The binder covers a patch of thioredoxin-dependent peroxiredoxin made of two short helical stretches and nearby loops, where exposed leucines lie among basic and small polar side chains. Every structure and binding effect here is inferred by computation, not observed.

Target sequence: MGDLELGDPAPDFTLEGTDGPFTLSEHRGERVVLLFYPGDDTTVCTKQFCAYRDAGDEVAQLDATLVGISTKDASSKAAFRAKYGLTTELLADPDADVAKAYGVYAKRLHMTKRTVFIVDAEGKIAHKHANPLSLSFDGVEDLRAALAEVPARASRGQ

Starting minibinder, 87 residues: SNMKRAIVKKMAKILFKKHFPNDPEGKKQYKRIQKETDKHPKLVDALYKKVEMFNKNADDDDDDEDDQERAMFAKFIEIVIDFLAQQ

Computed backbone of the complex, before any changes:
Amino acid sequence: MGDLELGDPAPDFTLEGTDGPFTLSEHRGERVVLLFYPGDDTTVCTKQFCAYRDAGDEVAQLDATLVGISTKDASSKAAFRAKYGLTTELLADPDADVAKAYGVYAKRLHMTKRTVFIVDAEGKIAHKHANPLSLSFDGVEDLRAALAEVPARASRGQ
Amino acid sequence: SNMKRAIVKKMAKILFKKHFPNDPEGKKQYKRIQKETDKHPKLVDALYKKVEMFNKNADDDDDDEDDQERAMFAKFIEIVIDFLAQQ
């Protein structure tokens, strides 16, 4: 399961999040941006989610659901979000089961790699971008460009 | 210790040369790792702990060894960035 390709079904999951339980399959009909990241309250991760907070309306105009995912527990996600006033929903993957299913778990280091997936309205992987150096993150403009290549809804012609 | 520093610098060199030798950002960060480990004993300690973790968790039949090594180099970079942000 660790080597997802474009067009593959996105592995389903349910995780506790800062806005309550999140189940990927309940989001059919919309695009979902999965933002895997190494850990809360690190410099790069903080800059990433603060950038989305600061972009406000530009994030809303993406017309997609954004969720951050890392291995810390739900209370850690709530604390991170509250500390920096973040607006992106953060999901807790404490056993790394979801990171493993998406092939983004660095097992020798017990950490999630920084990787963006876009799941299309039909639940398929439509975009995958890994940052191998974990130095930078996809900003709002990068996400907009990636989403422009992913239809907002399946079967729109009907 | 000087031994820990040497081990950290050698691992960073091996990982950089193997996986990122033609990556300008990788080269910039490799130079930063070398420079900052010369200046900060506590940074050396933090990086060395990850060396120990990485070596302890080695699996002889790991089919993703290159991926694990690339993640290790990225982790060195993250530790340096976080350390410097706290100075």
């Amino acid at each position: 399961m660790g080597d997802l390709e474009l067009g593959d079904p996105a592995p389903d999951f349910t995780l506790e999040g800062t806005d309550g339980p999140f189940t990927l399959s309940e989001h059919r009909g919309e695009r979902v941006v999965l933002l895997f990241y190494p850990g809360d309250d690190t410099t790069v991760c903080t800059k990433q989610f603060c950038a989305y907070r600061d972009a406000g309306d530009e994030v809303a105009q993406l017309d997609a659901t954004l969720v951050g995912i890392s291995t810390k527990d739900a209370s850690s996600k709530a604390a991170f979000r509250a500390k920096y006033g973040l607006t992106t929903e953060l999901l807790a993957d404490p056993d790394a089961d979801v990171a493993k299913a998406y092939g983004v778990y660095a097992k020798r280091l017990h950490m999630t790699k920084r990787t963006v997936f876009i799941v299309d309205a039909e639940g398929k992987i439509a975009h995958k971008h890994a940052n191998p150096l974990s130095l930078s993150f996809d900003g709002v403009e990068d996400l907009r460009a990636a989403l422009a290549e992913v239809p907002a809804r399946a079967s729109r012609g009907q | 210790s000087n031994m820990k520093r040497a081990i950290v610098k050698k691992m960073a060199k091996i990982l950089f040369k193997k996986h990122f030798p033609n990556d300008p950002e990788g080269k910039k960060q490799y130079k930063r790792i070398q420079k900052e480990t010369d200046k900060h004993p506590k940074l050396v300690d933090a990086l060395y702990k990850k060396v120990e973790m990485f070596n302890k968790n080695a699996d002889d039949d790991d089919d993703d060894e290159d991926d694990q090594e690339r993640a290790m180099f990225a982790k060195f970079i993250e530790i340096v960035i976080d350390f410097l942000a706290q100075q």

Each trial makes substitutions in the parent, the best binder design so far, and is compared with it.

Trial 1 changes lysine 50 to proline in helix 3, where the lysine only grazes target Leu109. In this variant, the predicted interaction is greatly weakened. No reliable pose emerges, plausibly because proline disrupts the helix.

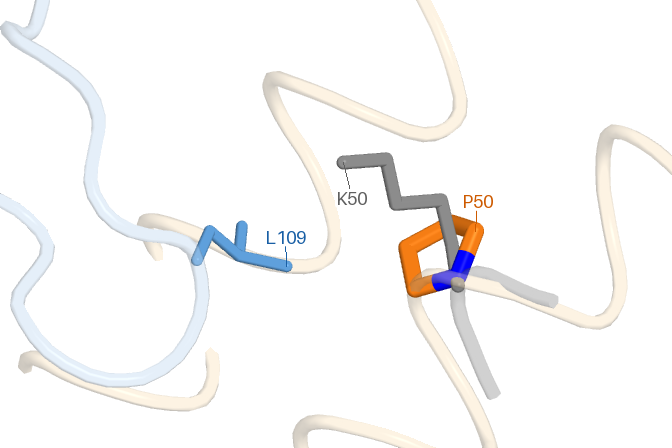
Lysine 50 to proline, laid onto the parent's pose near target Leu109, with the old side chain gray, the new one orange and target residues blue. Only one of the repeated predictions is pictured each time, with dashes for its possible hydrogen bonds; a bond that most other predictions lack is treated as absent in the text.

Trial 2 changes phenylalanine 54 to tyrosine. This helix 3 residue rests against target Arg108 and Leu109, with a backbone hydrogen bond to Arg108. The modelled interaction keeps about the strength of the parent, which stays. Tyrosine loses the hydrogen bond but touches both residues, suggesting that the ring's packing matters more.

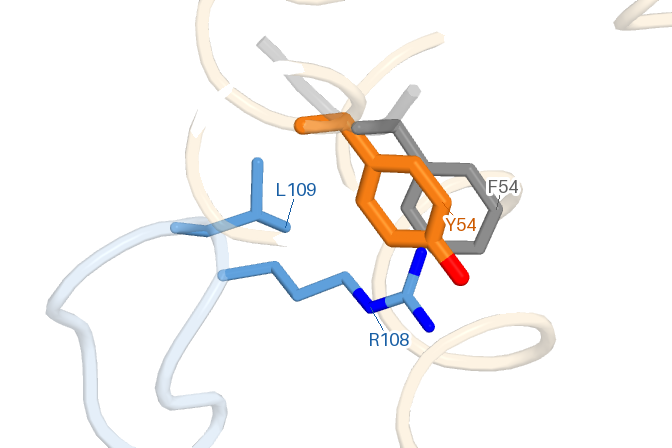
Phenylalanine 54 to tyrosine, with target Arg108 and Leu109.

Trial 3 changes glutamate 25, methionine 53 and asparagine 55 to tyrosine. Glu25, in helix 2, meets target Leu133 and Leu135; in helix 3, Met53 meets target Leu109 and His110, and Asn55 brushes Arg108. Predicted call: sharply reduces binding. The complex cannot be modelled with confidence. The added rings may crowd it, but none is isolated as the cause.

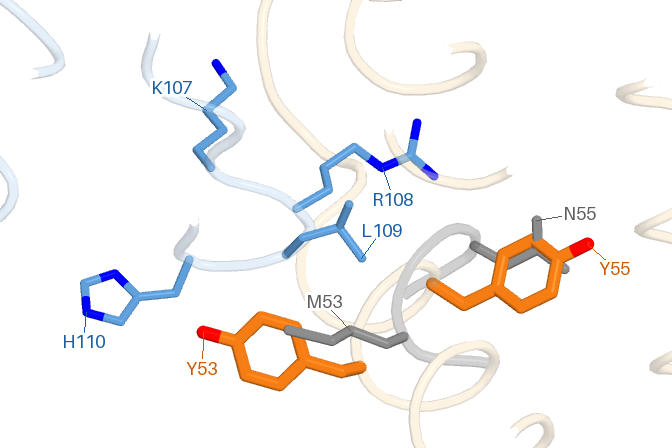
Methionine 53 and asparagine 55 to tyrosine, with target Lys107 through His110.

Trial 4 changes lysine 75 to glutamate in helix 4, where the lysine lies against target Leu109 and Met111. The binder is predicted to bind more avidly, and this variant becomes the parent. Glutamate keeps both contacts, while binder Glu78 gains a salt bridge to target Arg114 and a hydrogen bond and packing with Ser134. Reversing the charge probably suits this basic surface and may free Glu78 to engage it.

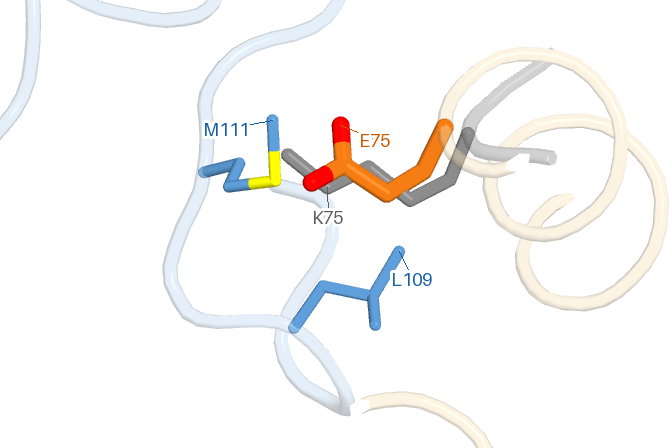
Lysine 75 to glutamate, with target Leu109 and Met111.

Trial 5 changes glutamine 29 to valine, methionine 53 to aspartate and glutamine 68 to tyrosine. Gln29 touches target Leu135, and Met53 touches Leu109. Gln68, in helix 4, contacts target Ala106 and Arg108 and hydrogen-bonds to the backbone of Lys107 and Arg108. The parent is predicted to remain by far the better binder. The variant has no dependable pose; charge beside a leucine or disrupted hydrogen bonds could each contribute.

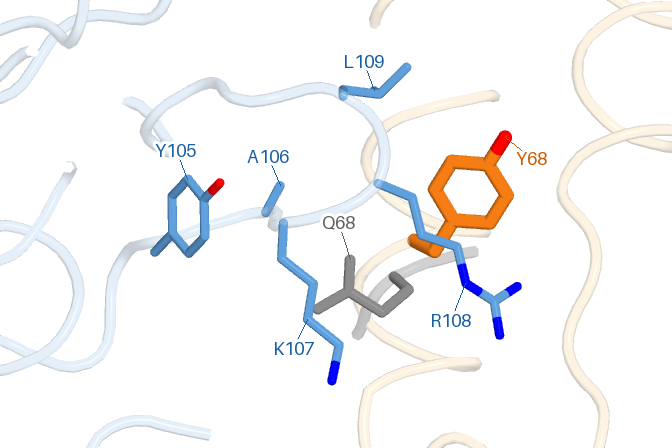
Glutamine 68 to tyrosine, with target Tyr105 through Leu109.

Trial 6 changes isoleucine 77 to tyrosine, at a helix 4 site touching target Leu133 and Leu135. The variant underperforms the parent in predicted binding. Tyrosine reaches only Leu135. Binder Ala74 loses Leu133, Glu25 loses Leu135, and Gln29 shifts from Leu135 to Leu133, so the larger ring seems to disturb the fit around both leucines.

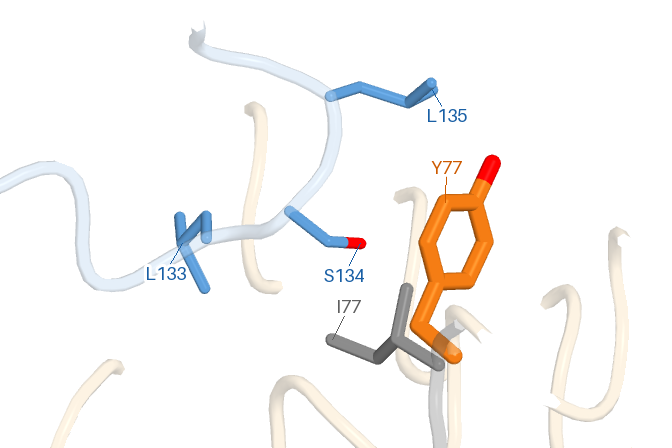
Isoleucine 77 to tyrosine, with target Leu133, Ser134 and Leu135.

Trial 7 changes methionine 72 to leucine, where helix 4 leans on target Leu109. The predicted interaction is essentially preserved, and the parent stays. Leucine keeps the contact; binder Glu65 gains a salt bridge to target Arg108, while Glu75 loses Leu109. Either nonpolar side chain appears adequate.

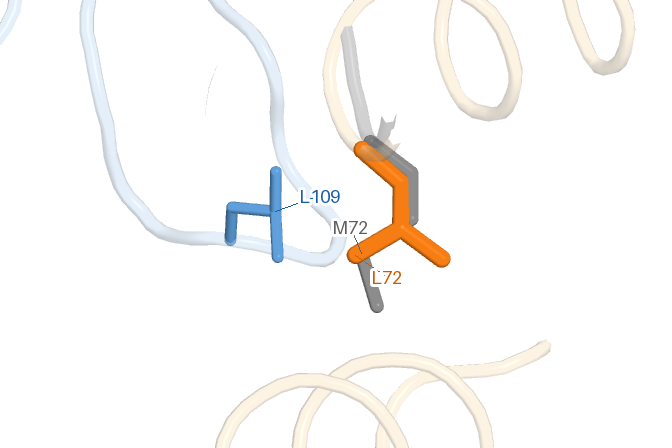
Methionine 72 to leucine, with target Leu109.

Trial 8 changes methionine 53 to lysine, again beside target Leu109. The computed interaction loses strength against the parent. Lysine still touches Leu109 and even hydrogen-bonds to its backbone, but that probably does not repay placing a positive charge against a leucine on a basic surface.

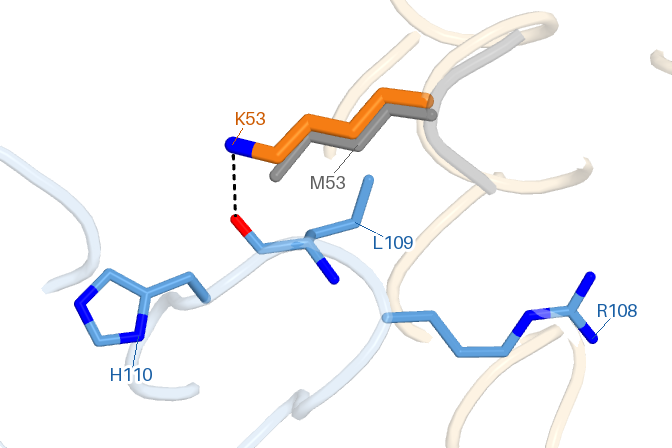
Methionine 53 to lysine, with target Arg108, Leu109 and His110.

Trial 9 changes phenylalanine 54 to leucine, methionine 72 to leucine and glutamate 75 to aspartate. All three original residues touch target Leu109; Phe54 also holds Arg108, and Glu75 meets Met111. Predicted call: greatly reduces binding. Leu72 keeps Leu109, but Leu54 retains only its packing against Arg108, and Asp75 only Met111. Since Leu72 alone is neutral, the smaller side chains at 54 and 75 are the likelier causes.

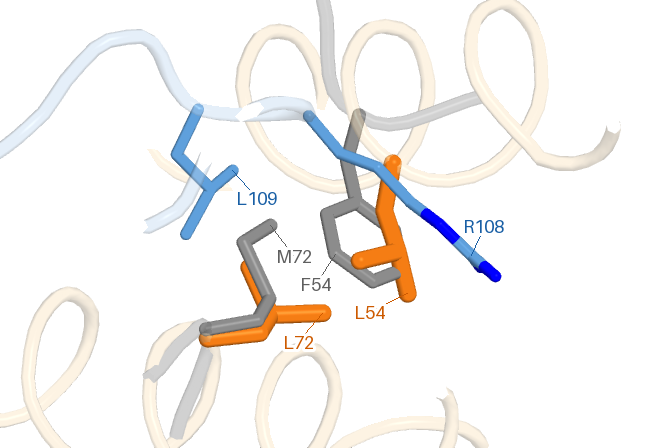
Phenylalanine 54 and methionine 72 to leucine, with target Arg108 and Leu109.

Trial 10 changes phenylalanine 54 to proline, replacing the ring against target Arg108 and Leu109. The binder is expected to bind far less avidly. No trustworthy pose is found, probably because proline both removes the aromatic surface and distorts helix 3.

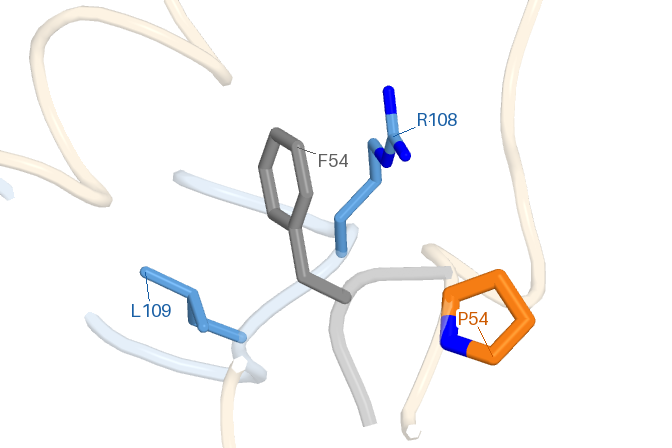
Phenylalanine 54 to proline, laid onto the parent's pose, with target Arg108 and Leu109.

Trial 11 changes aspartate 67 to threonine, alanine 71 to glutamate and aspartate 82 to proline, all in helix 4. Asp67 pairs with target Lys113, Ala71 skims Ala106 and Leu109, and Asp82 touches Thr42 and hydrogen-bonds to Thr43, including its backbone. The parent is predicted to be much the better binder. The variant's placement is uncertain, and lost polar anchors, crowding and a helical proline are all possible reasons.

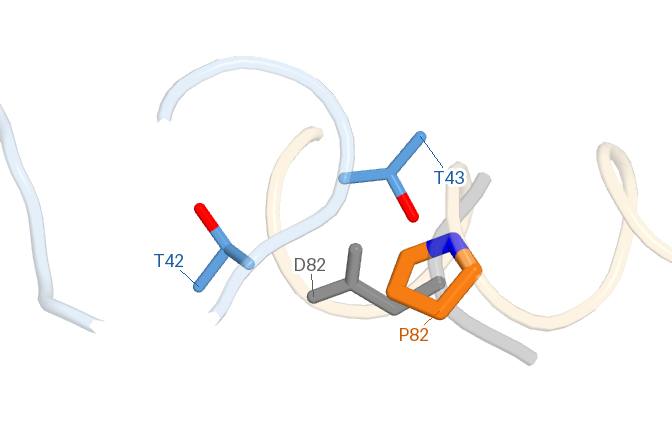
Aspartate 82 to proline, laid onto the parent's pose, with target Thr42 and Thr43.

Trial 12 changes aspartate 23 to serine, glutamine 68 to glutamate and methionine 72 to leucine. Asp23, in a loop, hardly reaches target Leu133; Gln68 holds the stretch from Ala106 to Arg108, and Met72 touches Leu109. The variant outperforms the parent in predicted binding, and all three substitutions carry forward. Glu68 keeps the backbone hydrogen bonds and adds packing against target Lys107. Ser23 remains peripheral, Leu72 keeps Leu109, and binder Glu75 loses it. An acid near target Lys107 and Arg108 is a plausible benefit, though no variant isolates it.

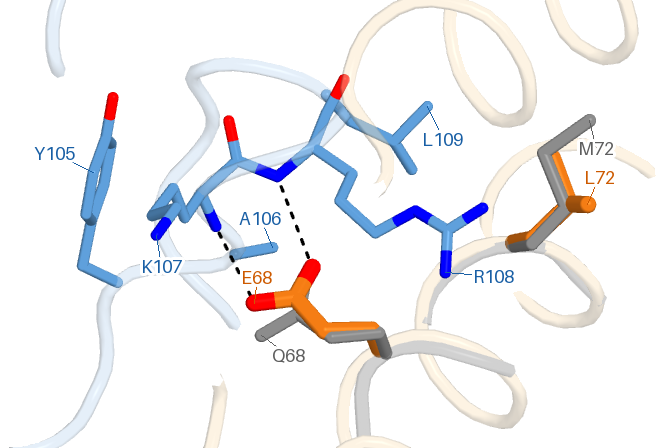
Glutamine 68 to glutamate and methionine 72 to leucine, with target Tyr105 through Leu109.

Trial 13 changes isoleucine 81 to valine, where helix 4 meets target Thr43 and Val44. The modelled interaction is about preserved, and the parent stays. The shorter valine touches only Thr43, so the Val44 contact appears dispensable.

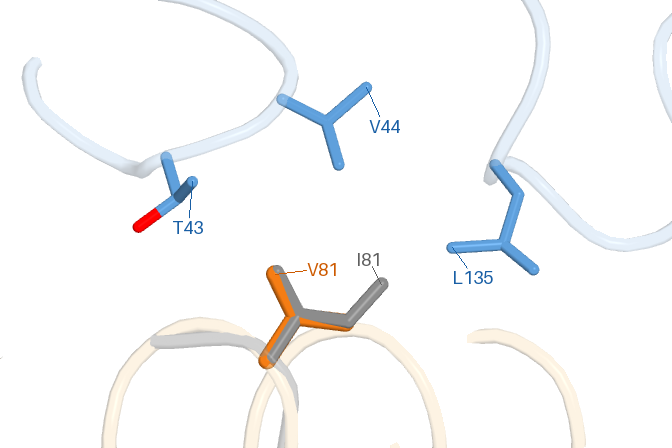
Isoleucine 81 to valine, with target Thr43, Val44 and Leu135.

Trial 14 changes aspartate 62 to isoleucine, alanine 74 to phenylalanine and glutamate 75 to methionine. Asp62, in a loop, forms a salt bridge with target Lys107; Ala74 touches Leu133, and Glu75 touches Met111. The predicted interaction loses strength against the parent. Ile62 trades the bridge for contact with target Arg108, Phe74 adds Pro132, and Met75 keeps Met111. Binder Ile81 gains target Leu135, but Glu78 loses its hydrogen bond to Ser134. The extra nonpolar contact apparently fails to offset removing two acids.

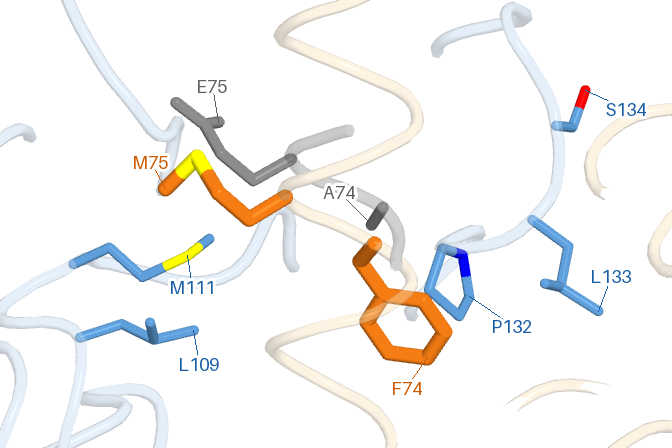
Alanine 74 to phenylalanine and glutamate 75 to methionine, with target Leu109, Met111, Pro132, Leu133 and Ser134.

Trial 15 changes methionine 53 to leucine, glutamate 78 to methionine and isoleucine 81 to valine. Met53 touches target Leu109, Glu78 bonds with Arg114 and Ser134, and Ile81 meets Thr43 and Val44. Predicted call: does little to binding, so the parent stays. Leu53 keeps Leu109 and Val81 keeps only Thr43. Met78 gives up the polar bonds but lies against target Val44 and Ser134, which may compensate.

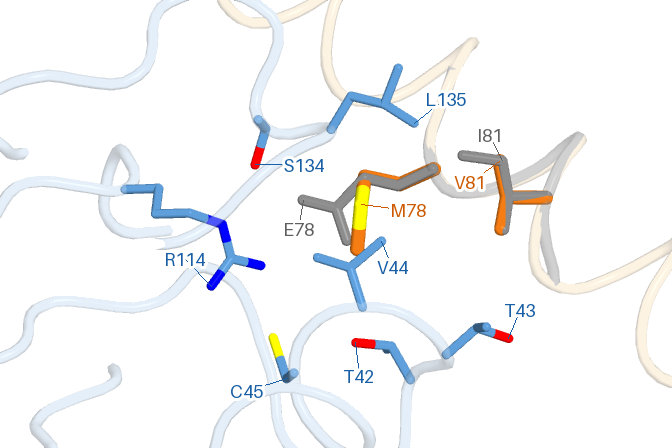
Glutamate 78 to methionine and isoleucine 81 to valine, with target Thr43, Val44, Arg114 and Ser134.

Trial 16 changes lysine 50 to leucine, where the lysine lightly brushes target Leu109 and Met111. The binder is predicted to bind much less avidly. As with proline, no convincing pose results. Leucine suits helices, so helix breaking cannot explain both outcomes. The lysine may support the binder's own fold, but its contacts offer no explanation.

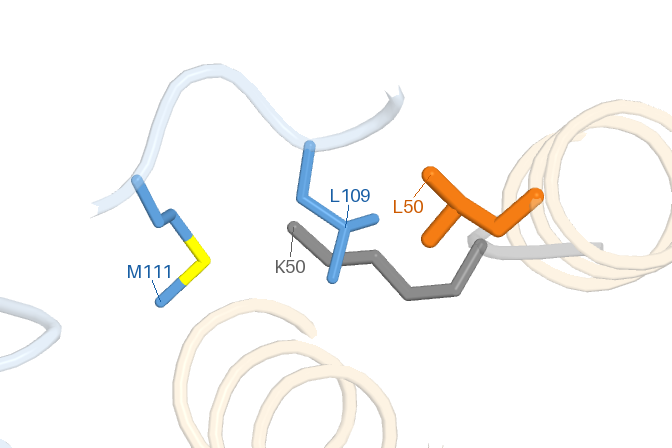
Lysine 50 to leucine, with target Leu109 and Met111.

The best design comes from trial 12 and carries aspartate 23 to serine, glutamine 68 to glutamate, methionine 72 to leucine and lysine 75 to glutamate. It has a confidently modelled interface and is predicted to bind better than the start.

Final sequence: SNMKRAIVKKMAKILFKKHFPNSPEGKKQYKRIQKETDKHPKLVDALYKKVEMFNKNADDDDDDEDDEERALFAEFIEIVIDFLAQQ

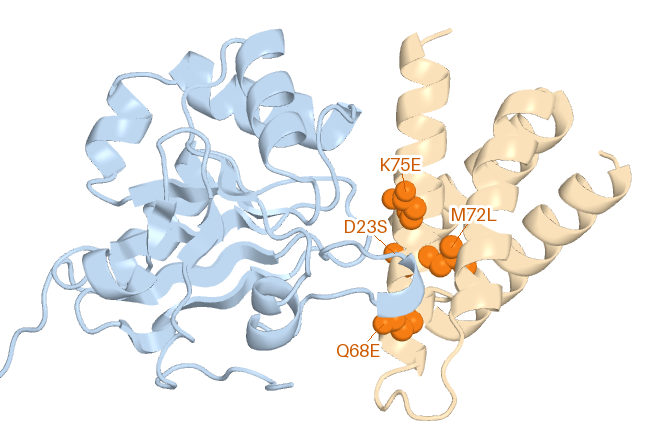
The final complex, with the target pale blue, the binder pale orange and side chains that differ from the start as orange spheres.

For this target, the predictions favor nonpolar cover for its leucines, surrounded by acids. Target Leu109 suits an aromatic ring at binder position 54 and methionine or leucine at 53 and 72. Target Leu133 and Leu135 prefer isoleucine to tyrosine at 77, with binder Phe20, Phe73 and Ala74 also covering Leu133.

Around the target's basic stretch, the predictions favor glutamate at 75 and, less certainly, 68. Binder Asp59, Asp62, Glu65 and Asp67 supply salt bridges to target Lys107, Arg108 and Lys113, and Asp82 anchors Thr43, though none is tested alone. Position 81 tolerates valine, and 78 appears to accept methionine. The changes to avoid are helical prolines, positive charge at 53 or 75, a bulky ring at 77, and replacing Lys50, however slight its contact looks.